The site on this bacterial VapC toxin, from a type II toxin-antitoxin system, posed a mixed chemical problem. Acidic and basic side chains lay beside a nonpolar patch of helix and exposed loop backbone, so a binder had to cover greasy surface while finding partners for charges of both signs.

Target sequence: MTSIVVDASVIVKWLFPHGGNEANTDKALRLFTEIEAERHAVRQPPHWLAEAAAVAVRIDPSTAREKIAAFFDLQFATLASVEVYSAACALSSELGHHLFDTLYHAVALADDCVLVTADERYYQKAKRFGAIVLLADFDTSQ

Starting nanobody: QVQLQESGGGLVQAGGSLRLSCAASGSISSNDAMGWYRQAPGKQREFVAISPAGSNDYAGSVKGRFTISRDNAKNTVYLQMNSLEPEDTAVYYCNVYRRLRDYWGQGTQVTVSA

This is the structural model for those sequences.
């Protein structure tokens, strides 16, 4: 079982798999299946579900409540500590990137796991810090 | 604490090859980034190559000539340097980035003669 963090760029593909780039969407859906099969332990910053809810309500409010209830039932562990927030601040300052996005990477760093992201711009900025992999490059067969 | 020991530097003629090694001691994760930087006399330290959790990456000036590789069982990163040019002459530094702290080796000299 591989421990991972997933950020909003992956979560939005789970929420709306028909509204975007098909290549990354197929990978995201396979990852979701592997998570449901308990092949990956998922660690998240505490705000992850609120962010998912905001996206769901904005795009399709008629299904948002059902989708968020399903995500809640996944029971993803959350990690909030001074070390996570300190790392998120440092990443935000160093990369000039919004804190709510760097919190996902900070959880991965603190928990010795890997952030799986579809955000190419963030990946290119942040790859030197480790603990990050593009969704397109993530091997879900583990 | 992470400590780094580079080896494999030396003098080589242009067009030749060298392989650098960097062994890390201490607690590191396969998800920590390991890499190589270099500093020529009178110049700033510059990026050469990185083995992050994802795909390897290279500075444009070495792409196609240098290859980074990693043996996680030995906590060791390698830099295979082919088709060396006099402009590659520098002190090469191993770097590990773990939990937002940089760790550096002492450096190994690479000198490429014409």
């Amino acid at each position: 079982m591989t421990s991972i963090v997933v950020d909003a760029s992956v979560i939005v593909k789970w929420l709306f798999p028909h509204g975007g780039n098909e290549a990354n969407t197929d990978k995201a859906l396979r990852l979701f299946t592997e998570i449901e099969a308990e092949r990956h332990a998922v660690r998240q910053p505490p705000h992850w579900l609120a962010e998912a809810a905001a996206v769901a309500v904005r795009i399709d409010p008629s299904t948002a409540r059902e989708k968020i209830a399903a995500f809640f039932d996944l029971q993803f562990a959350t990690l909030a500590s001074v070390e996570v927030y300190s790392a998120a601040c440092a990443l935000s300052s160093e990369l000039g990137h919004h804190l709510f996005d760097t919190l996902y990477h900070a959880v991965a760093l603190a928990d010795d796991c890997v952030l799986v992201t579809a955000d190419e711009r963030y990946y290119q900025k942040a790859k030197r810090f480790g603990a990050i992999v593009l969704l397109a490059d993530f091997d879900t067969s583990q | 604490q992470v400590q780094l020991q580079e080896s494999g530097g030396g003098l080589v003629q242009a067009g030749g090859s060298l392989r650098l090694s960097c062994a890390a001691s201490g607690s590191i994760s396969s998800n920590d980034a390991m890499g190589w930087y270099r500093q020529a006399p009178g110049k700033q330290r510059e990026f050469v190559a990185i083995s992050p959790a994802g795909s390897n990456d290279y500075a444009g000036s070495v792409k196609g000539r240098f290859t980074i590789s990693r043996d996680n069982a030995k906590n060791t990163v390698y830099l295979q340097m082919n088709s060396l040019e006099p402009e590659d002459t520098a002190v090469y530094y191993c770097n590990v980035y773990r939990r937002l702290r940089d760790y550096w080796g002492q450096g190994t000299q690479v000198t490429v003669s014409a």

Structures and outcomes alike were computed, with no assay behind any verdict. Residues were numbered sequentially along each chain, not by an antibody scheme. Every substitution was made in the binder, on the running best.

## Round 1: I50R

I50R replaced CDR2's Ile50, which rested against the target's Arg128. Predicted affinity after I50R stood far below that of the starting design. No reliable bound arrangement emerged, plausibly because the new positive charge was repelled by the target's Lys127 and Arg128. Ile50 stayed.

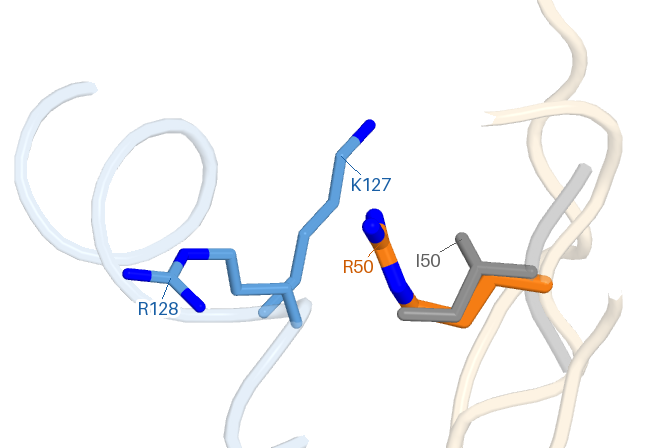
I50R beside target Lys127 and Arg128, with the old side chain gray, the new one orange and target residues blue. Only one of the repeated predictions is pictured each time, with dashes for its possible hydrogen bonds; a bond that most other predictions lack is treated as absent in the text.

## Round 2: R98Y

R98Y changed CDR3's Arg98, a salt-bridge partner of the target's Asp112. The prediction was an improvement on the running best, and R98Y was carried forward.

Tyr98 had no stable contact. The binder's Ser29 gained a hydrogen bond to target Asp112 and its Asn31 met target Val114, while its Ala53 left target Ala131 and its Arg99 lost a salt bridge to Asp112. These trades did not clearly explain the gain.

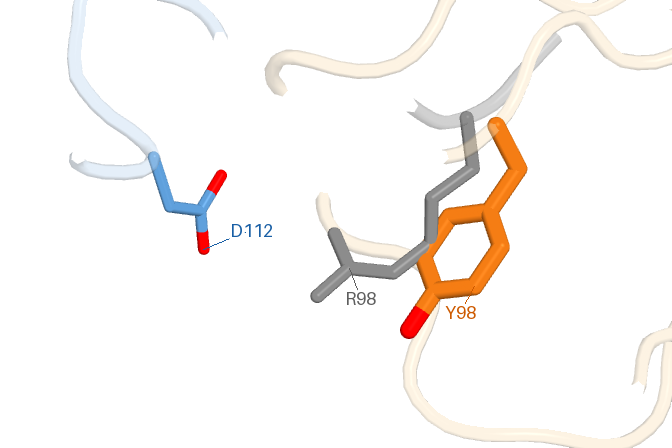
R98Y beside target Asp112.

## Round 3: D57Y

D57Y replaced CDR2's Asp57, which lay against the target's Lys127 and formed a salt bridge with it. The predicted effect was much weaker binding, so Asp57 was retained. The variant could not be placed with confidence; a bulky neutral ring probably could not stand in for the charge pair.

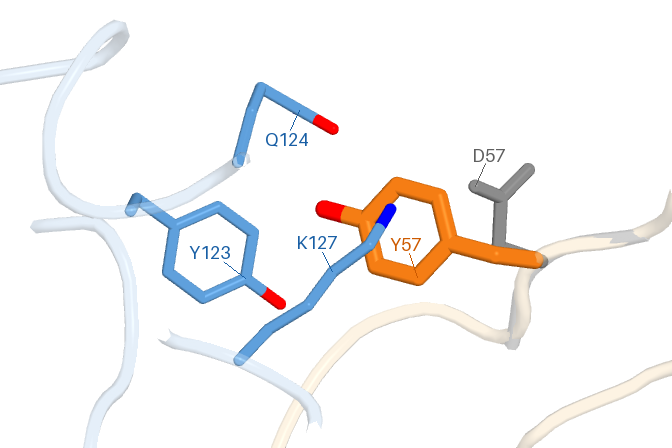
D57Y, laid onto the earlier design's pose, with target Tyr123, Gln124 and Lys127.

## Round 4: S29R

S29R lengthened CDR1's Ser29, then hydrogen-bonded to the target's Asp112. Applied to the running best, it strongly disfavored modelled binding and was dropped. No dependable complex was found. Although arginine complements aspartate in charge, it may have been too long for a spot that suited serine.

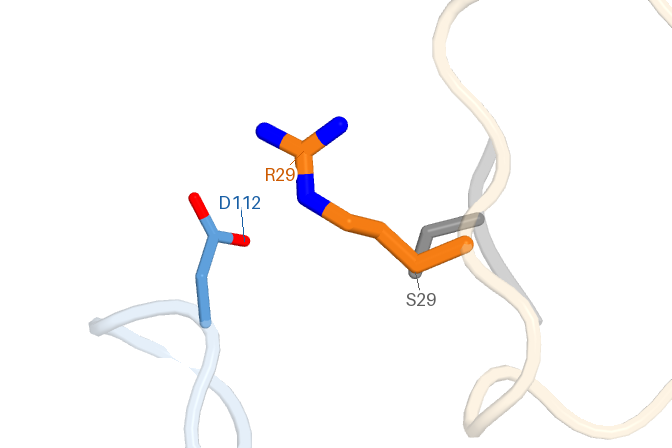
S29R beside target Asp112.

## Round 5: Y97I

Y97I exchanged CDR3's Tyr97, which touched the target's Phe129, for a branched aliphatic residue. In the modelled complex, the variant bound more favorably than the running best and took its place.

Ile97 contacted both Arg128 and Phe129 of the target. The binder's Leu100 gained target Leu91 and Leu109, and its Asn31 gained target Cys113, though its Asp57 lost packing against target Lys127. The smaller side chain may have let CDR3 settle onto the nonpolar patch.

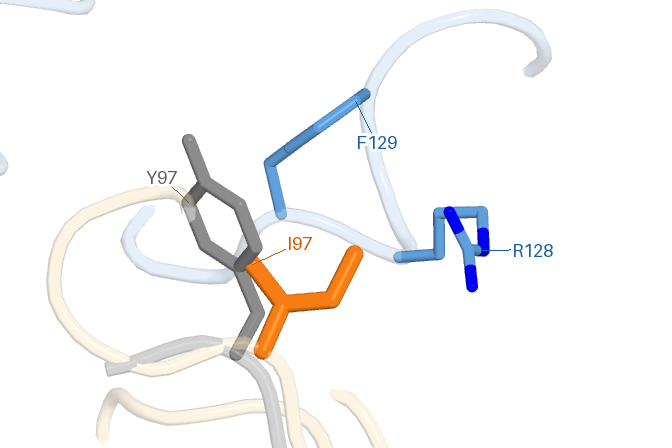
Y97I with target Arg128 and Phe129.

## Round 6: G54Y

G54Y added a ring at CDR2's Gly54, which only grazed the target's Tyr123, Ile132 and Val133. Predicted affinity went down, and glycine stayed.

Tyr54 reached target Val114, Val133 and Phe138, and the binder's Ser55 gained contacts with target Tyr123 and Asp137. However, binder Asn31 left Val114 and binder Ala33 left target Arg128. Accommodating the ring perhaps cost more than its contacts returned.

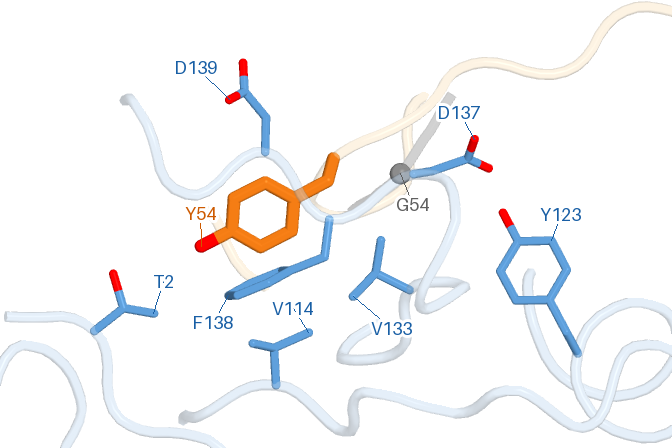
G54Y among target residues including Val114, Tyr123, Val133 and Phe138.

## Round 7: A33G

A33G removed the methyl group of CDR1's Ala33, which sat against the target's Arg128. Computed affinity afterward stood far below that of the running best, which kept alanine. Gly33 merely brushed target Gly130. Losing a snug contact and loosening the backbone could both have contributed.

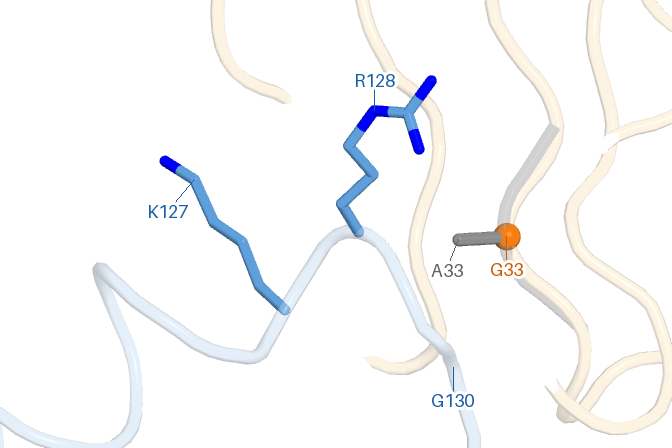
A33G with target Lys127, Arg128 and Gly130.

## Round 8: I97V

I97V trimmed one carbon from the binder's Ile97, which contacted the target's Arg128 and Phe129. It registered as a predicted improvement on the running best and was adopted. Val97 touched the same residues, so the contacts did not explain the gain, although the progression from tyrosine to isoleucine to valine suggested limited room.

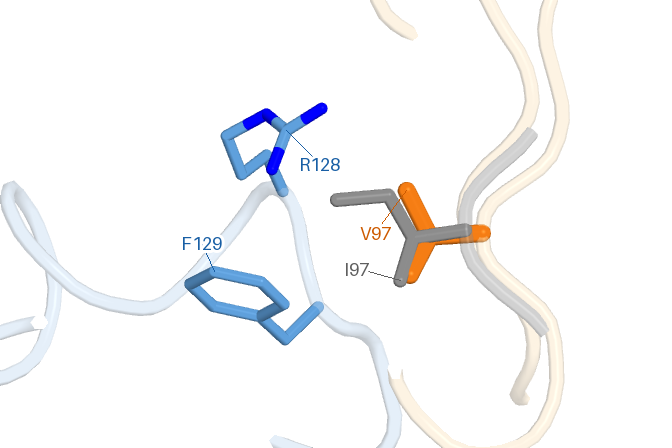
I97V with target Arg128 and Phe129.

## Round 9: Y98R

Y98R restored arginine at the binder's Tyr98, which had no lasting hold on the target. The expected effect was stronger binding, and the variant became the running best.

Arg98 again formed a salt bridge with target Asp112. Binder Arg99 gained a hydrogen bond to the backbone of target Leu109, and binder Ala53 regained target Ala131. In CDR1, Ser29 traded its hydrogen bond to Asp112 for packing, while Asn31 lost a hydrogen bond to Asp112 and its contact with target Val114. Since the opposite substitution had helped alongside Tyr97, the preference here apparently depended on that neighbor, now valine.

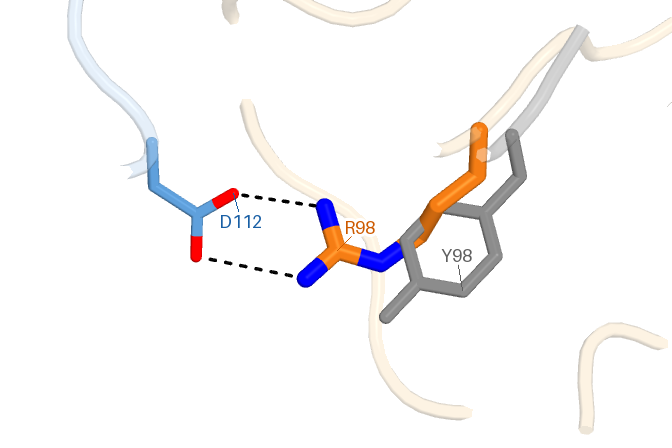
Y98R beside target Asp112.

## Round 10: R99S

R99S shortened CDR3's Arg99, which by then formed salt bridges with the target's Glu83 and Asp112 and hydrogen bonds to its backbone at Leu109 and Ala110. Applied to the running best, it was predicted to disfavor binding and was discarded.

Ser99 made no persistent contact. CDR1 gained a hydrogen bond to Asp112 and packing against target Val114, while binder Ala53 left target Ala131. Serine presumably lacked the reach and charge to sustain arginine's network.

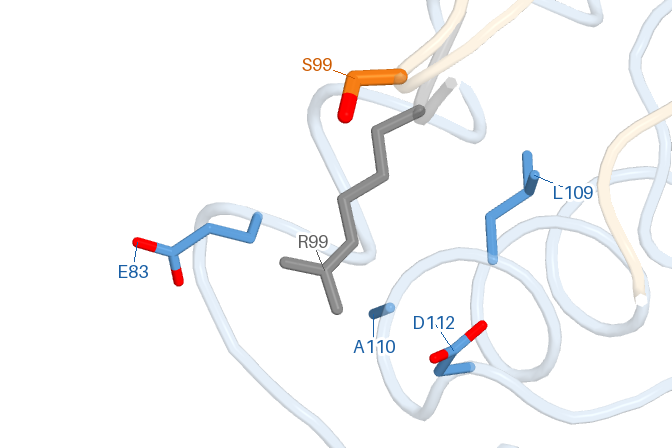
R99S with target Glu83, Leu109, Ala110 and Asp112.

## Round 11: P52D

P52D put a carboxylate at CDR2's Pro52, which only skimmed the target's Tyr123 and Lys127. In the computed complex, the variant bound far less favorably than the running best and was set aside.

Asp52 and the binder's Ser55 both hydrogen-bonded to Tyr123, but Ser55 lost its bond to target Asp137. Binder Ala33 and Ala53 also came away from target Arg128 and Ala131, respectively. Proline's rigid ring may have shaped the loop for those contacts.

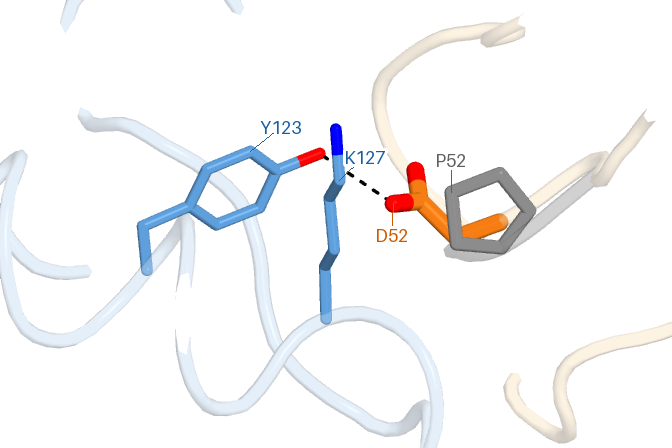
P52D with target Tyr123 and Lys127.

## Round 12: P52Y

P52Y placed an aromatic ring at the same lightly contacting binder proline. Predicted affinity fell, though less steeply than with aspartate, and Pro52 remained.

Tyr52 leaned on target Lys127, and binder Ser55 hydrogen-bonded to target Tyr123. Binder Ala33 and Ile50 lost target Arg128, and binder Ala53 lost target Ala131. Similar losses from two unlike replacements supported a structural role for proline.

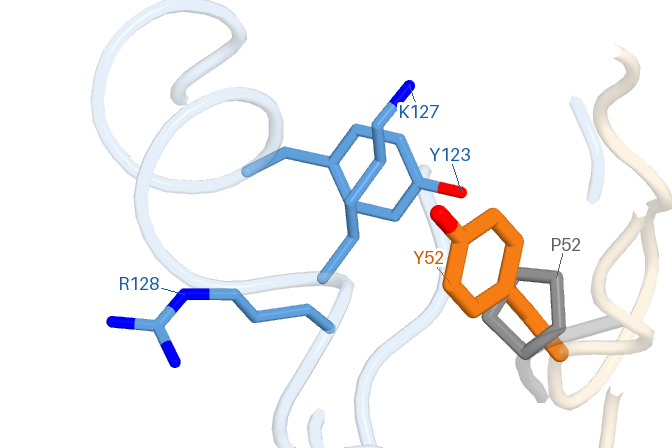
P52Y with target Tyr123, Lys127 and Arg128.

## Round 13: L100D

L100D replaced CDR3's Leu100, which nestled among the target's Ala87, Leu91, Leu109 and Phe129. Modelled affinity after L100D stood far below that of the running best, so leucine stayed. The binder had no trustworthy placement, probably because burying a carboxylate in this nonpolar patch would strip away its water without supplying a partner.

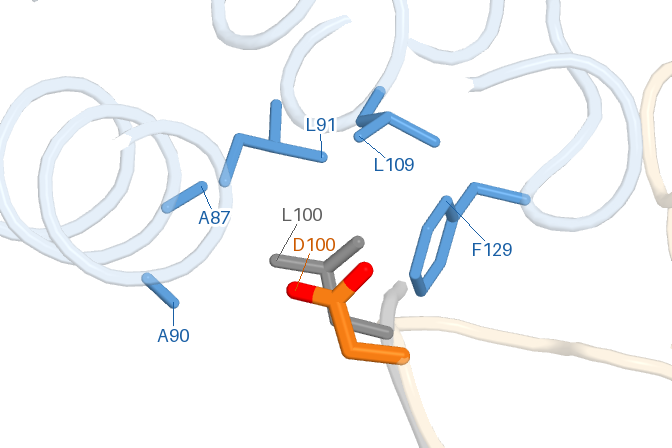
L100D with target Ala87, Ala90, Leu91, Leu109 and Phe129.

## Round 14: S55L

S55L changed CDR2's Ser55, which hydrogen-bonded to the target's Asp137. The prediction showed essentially no change from the running best, which kept serine. Leu55 lay against Asp137 instead. Either packing offset the lost bond, or that bond had been worth little in competition with water.

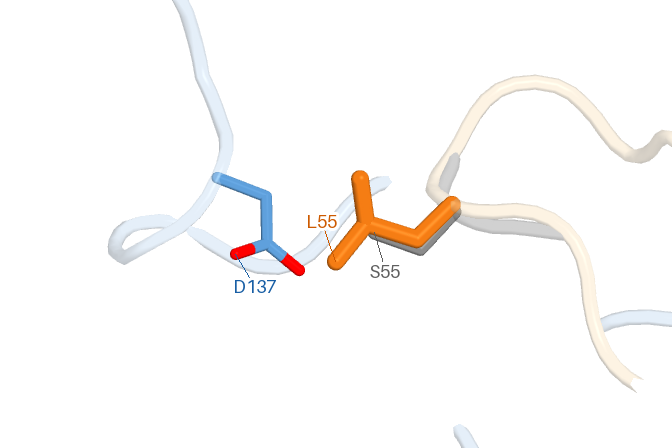
S55L beside target Asp137.

## Round 15: N31Y

N31Y enlarged CDR1's Asn31, which touched target Cys113, hydrogen-bonded to the backbone of target Asp112 and paired backbone to backbone with target Ala131. Binding was predicted to be neither appreciably stronger nor weaker, and Asn31 was kept.

Tyr31 lost the Asp112 bond but contacted target Cys113 and Val114 and preserved the Ala131 pairing. That pairing needs no particular side chain, which may explain the tolerance.

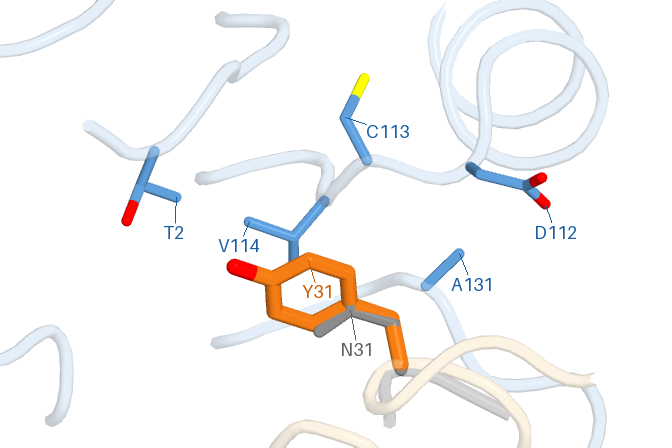
N31Y among target residues including Asp112, Cys113, Val114 and Ala131.

## Round 16: A33L

A33L added bulk at the binder's Ala33, against the target's Arg128. Applied to the running best, it heavily disfavored computed binding and was not kept.

Leu33 still touched Arg128, but binder Ile50 lost its packing there, binder Asp102 lost its salt bridge to that arginine, and binder Ala53 left target Ala131. Together with A33G, this suggested a space sized for a methyl group.

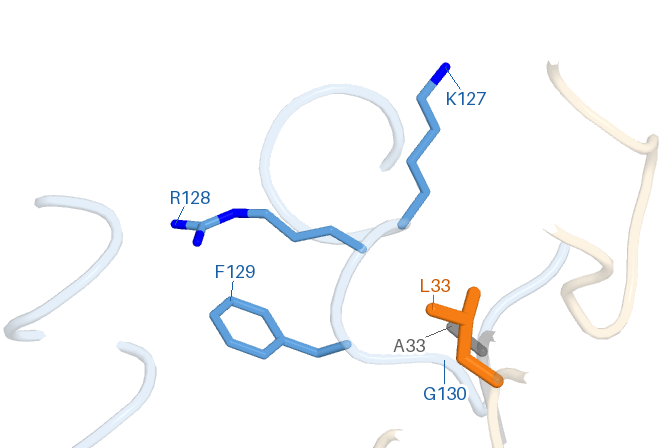
A33L with target Lys127, Arg128, Phe129 and Gly130.

## Round 17: I50L

I50L moved the branch point of the binder's Ile50, which rested on the target's Arg128. In the modelled complex, the variant bound about as favorably as the running best, and Ile50 stayed. Leu50 touched both Lys127 and Arg128 of the target. Set beside I50R, this implied that nonpolar character mattered more than exact shape.

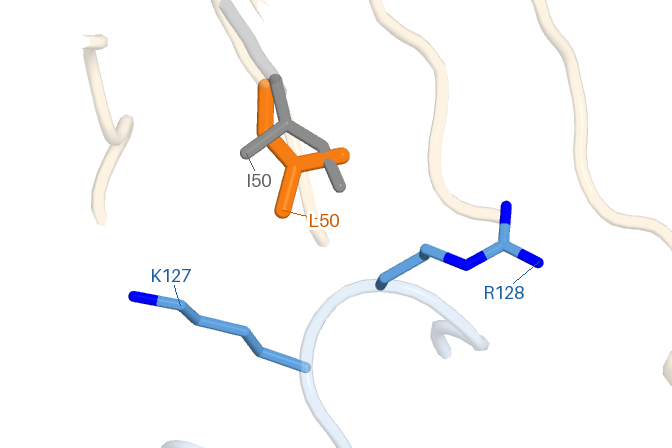
I50L with target Lys127 and Arg128.

## The design and the site

The overall best was the design from round 9: QVQLQESGGGLVQAGGSLRLSCAASGSISSNDAMGWYRQAPGKQREFVAISPAGSNDYAGSVKGRFTISRDNAKNTVYLQMNSLEPEDTAVYYCNVVRRLRDYWGQGTQVTVSA

It differed from the start only by Y97V, since position 98 had returned to arginine. Its predicted binding was far better than the start's, and its interface was modelled with confidence.

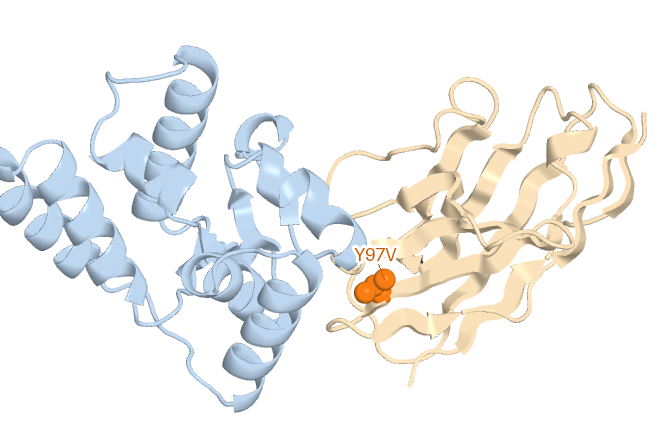
The final complex, with the target pale blue, the binder pale orange and the Y97V side chain as orange spheres.

In CDR3, the predictions favored a compact nonpolar Val97 against target Phe129, a hydrophobic Leu100 in the helical patch, and a long, positive Arg99 toward target Glu83 and Asp112. Alongside Val97, they also preferred arginine to tyrosine at binder position 98.

Around the target's Lys127 and Arg128, they favored a binder with acidic Asp57, methyl-sized Ala33 and isoleucine or leucine at position 50; its Asp102 supplied a further salt bridge but was never varied. Binder Pro52 and Gly54 were preferred despite scant contact, probably for loop shape, while positions 31 and 55 tolerated larger residues without gain.

The binder changes to avoid, by these predictions, were negative charge at 100, arginine at 29 or 50, loss of the charged side chain at 57 or 99, shrinking or enlarging Ala33, and replacements at 52 or 54 that bought new contacts at the expense of existing ones.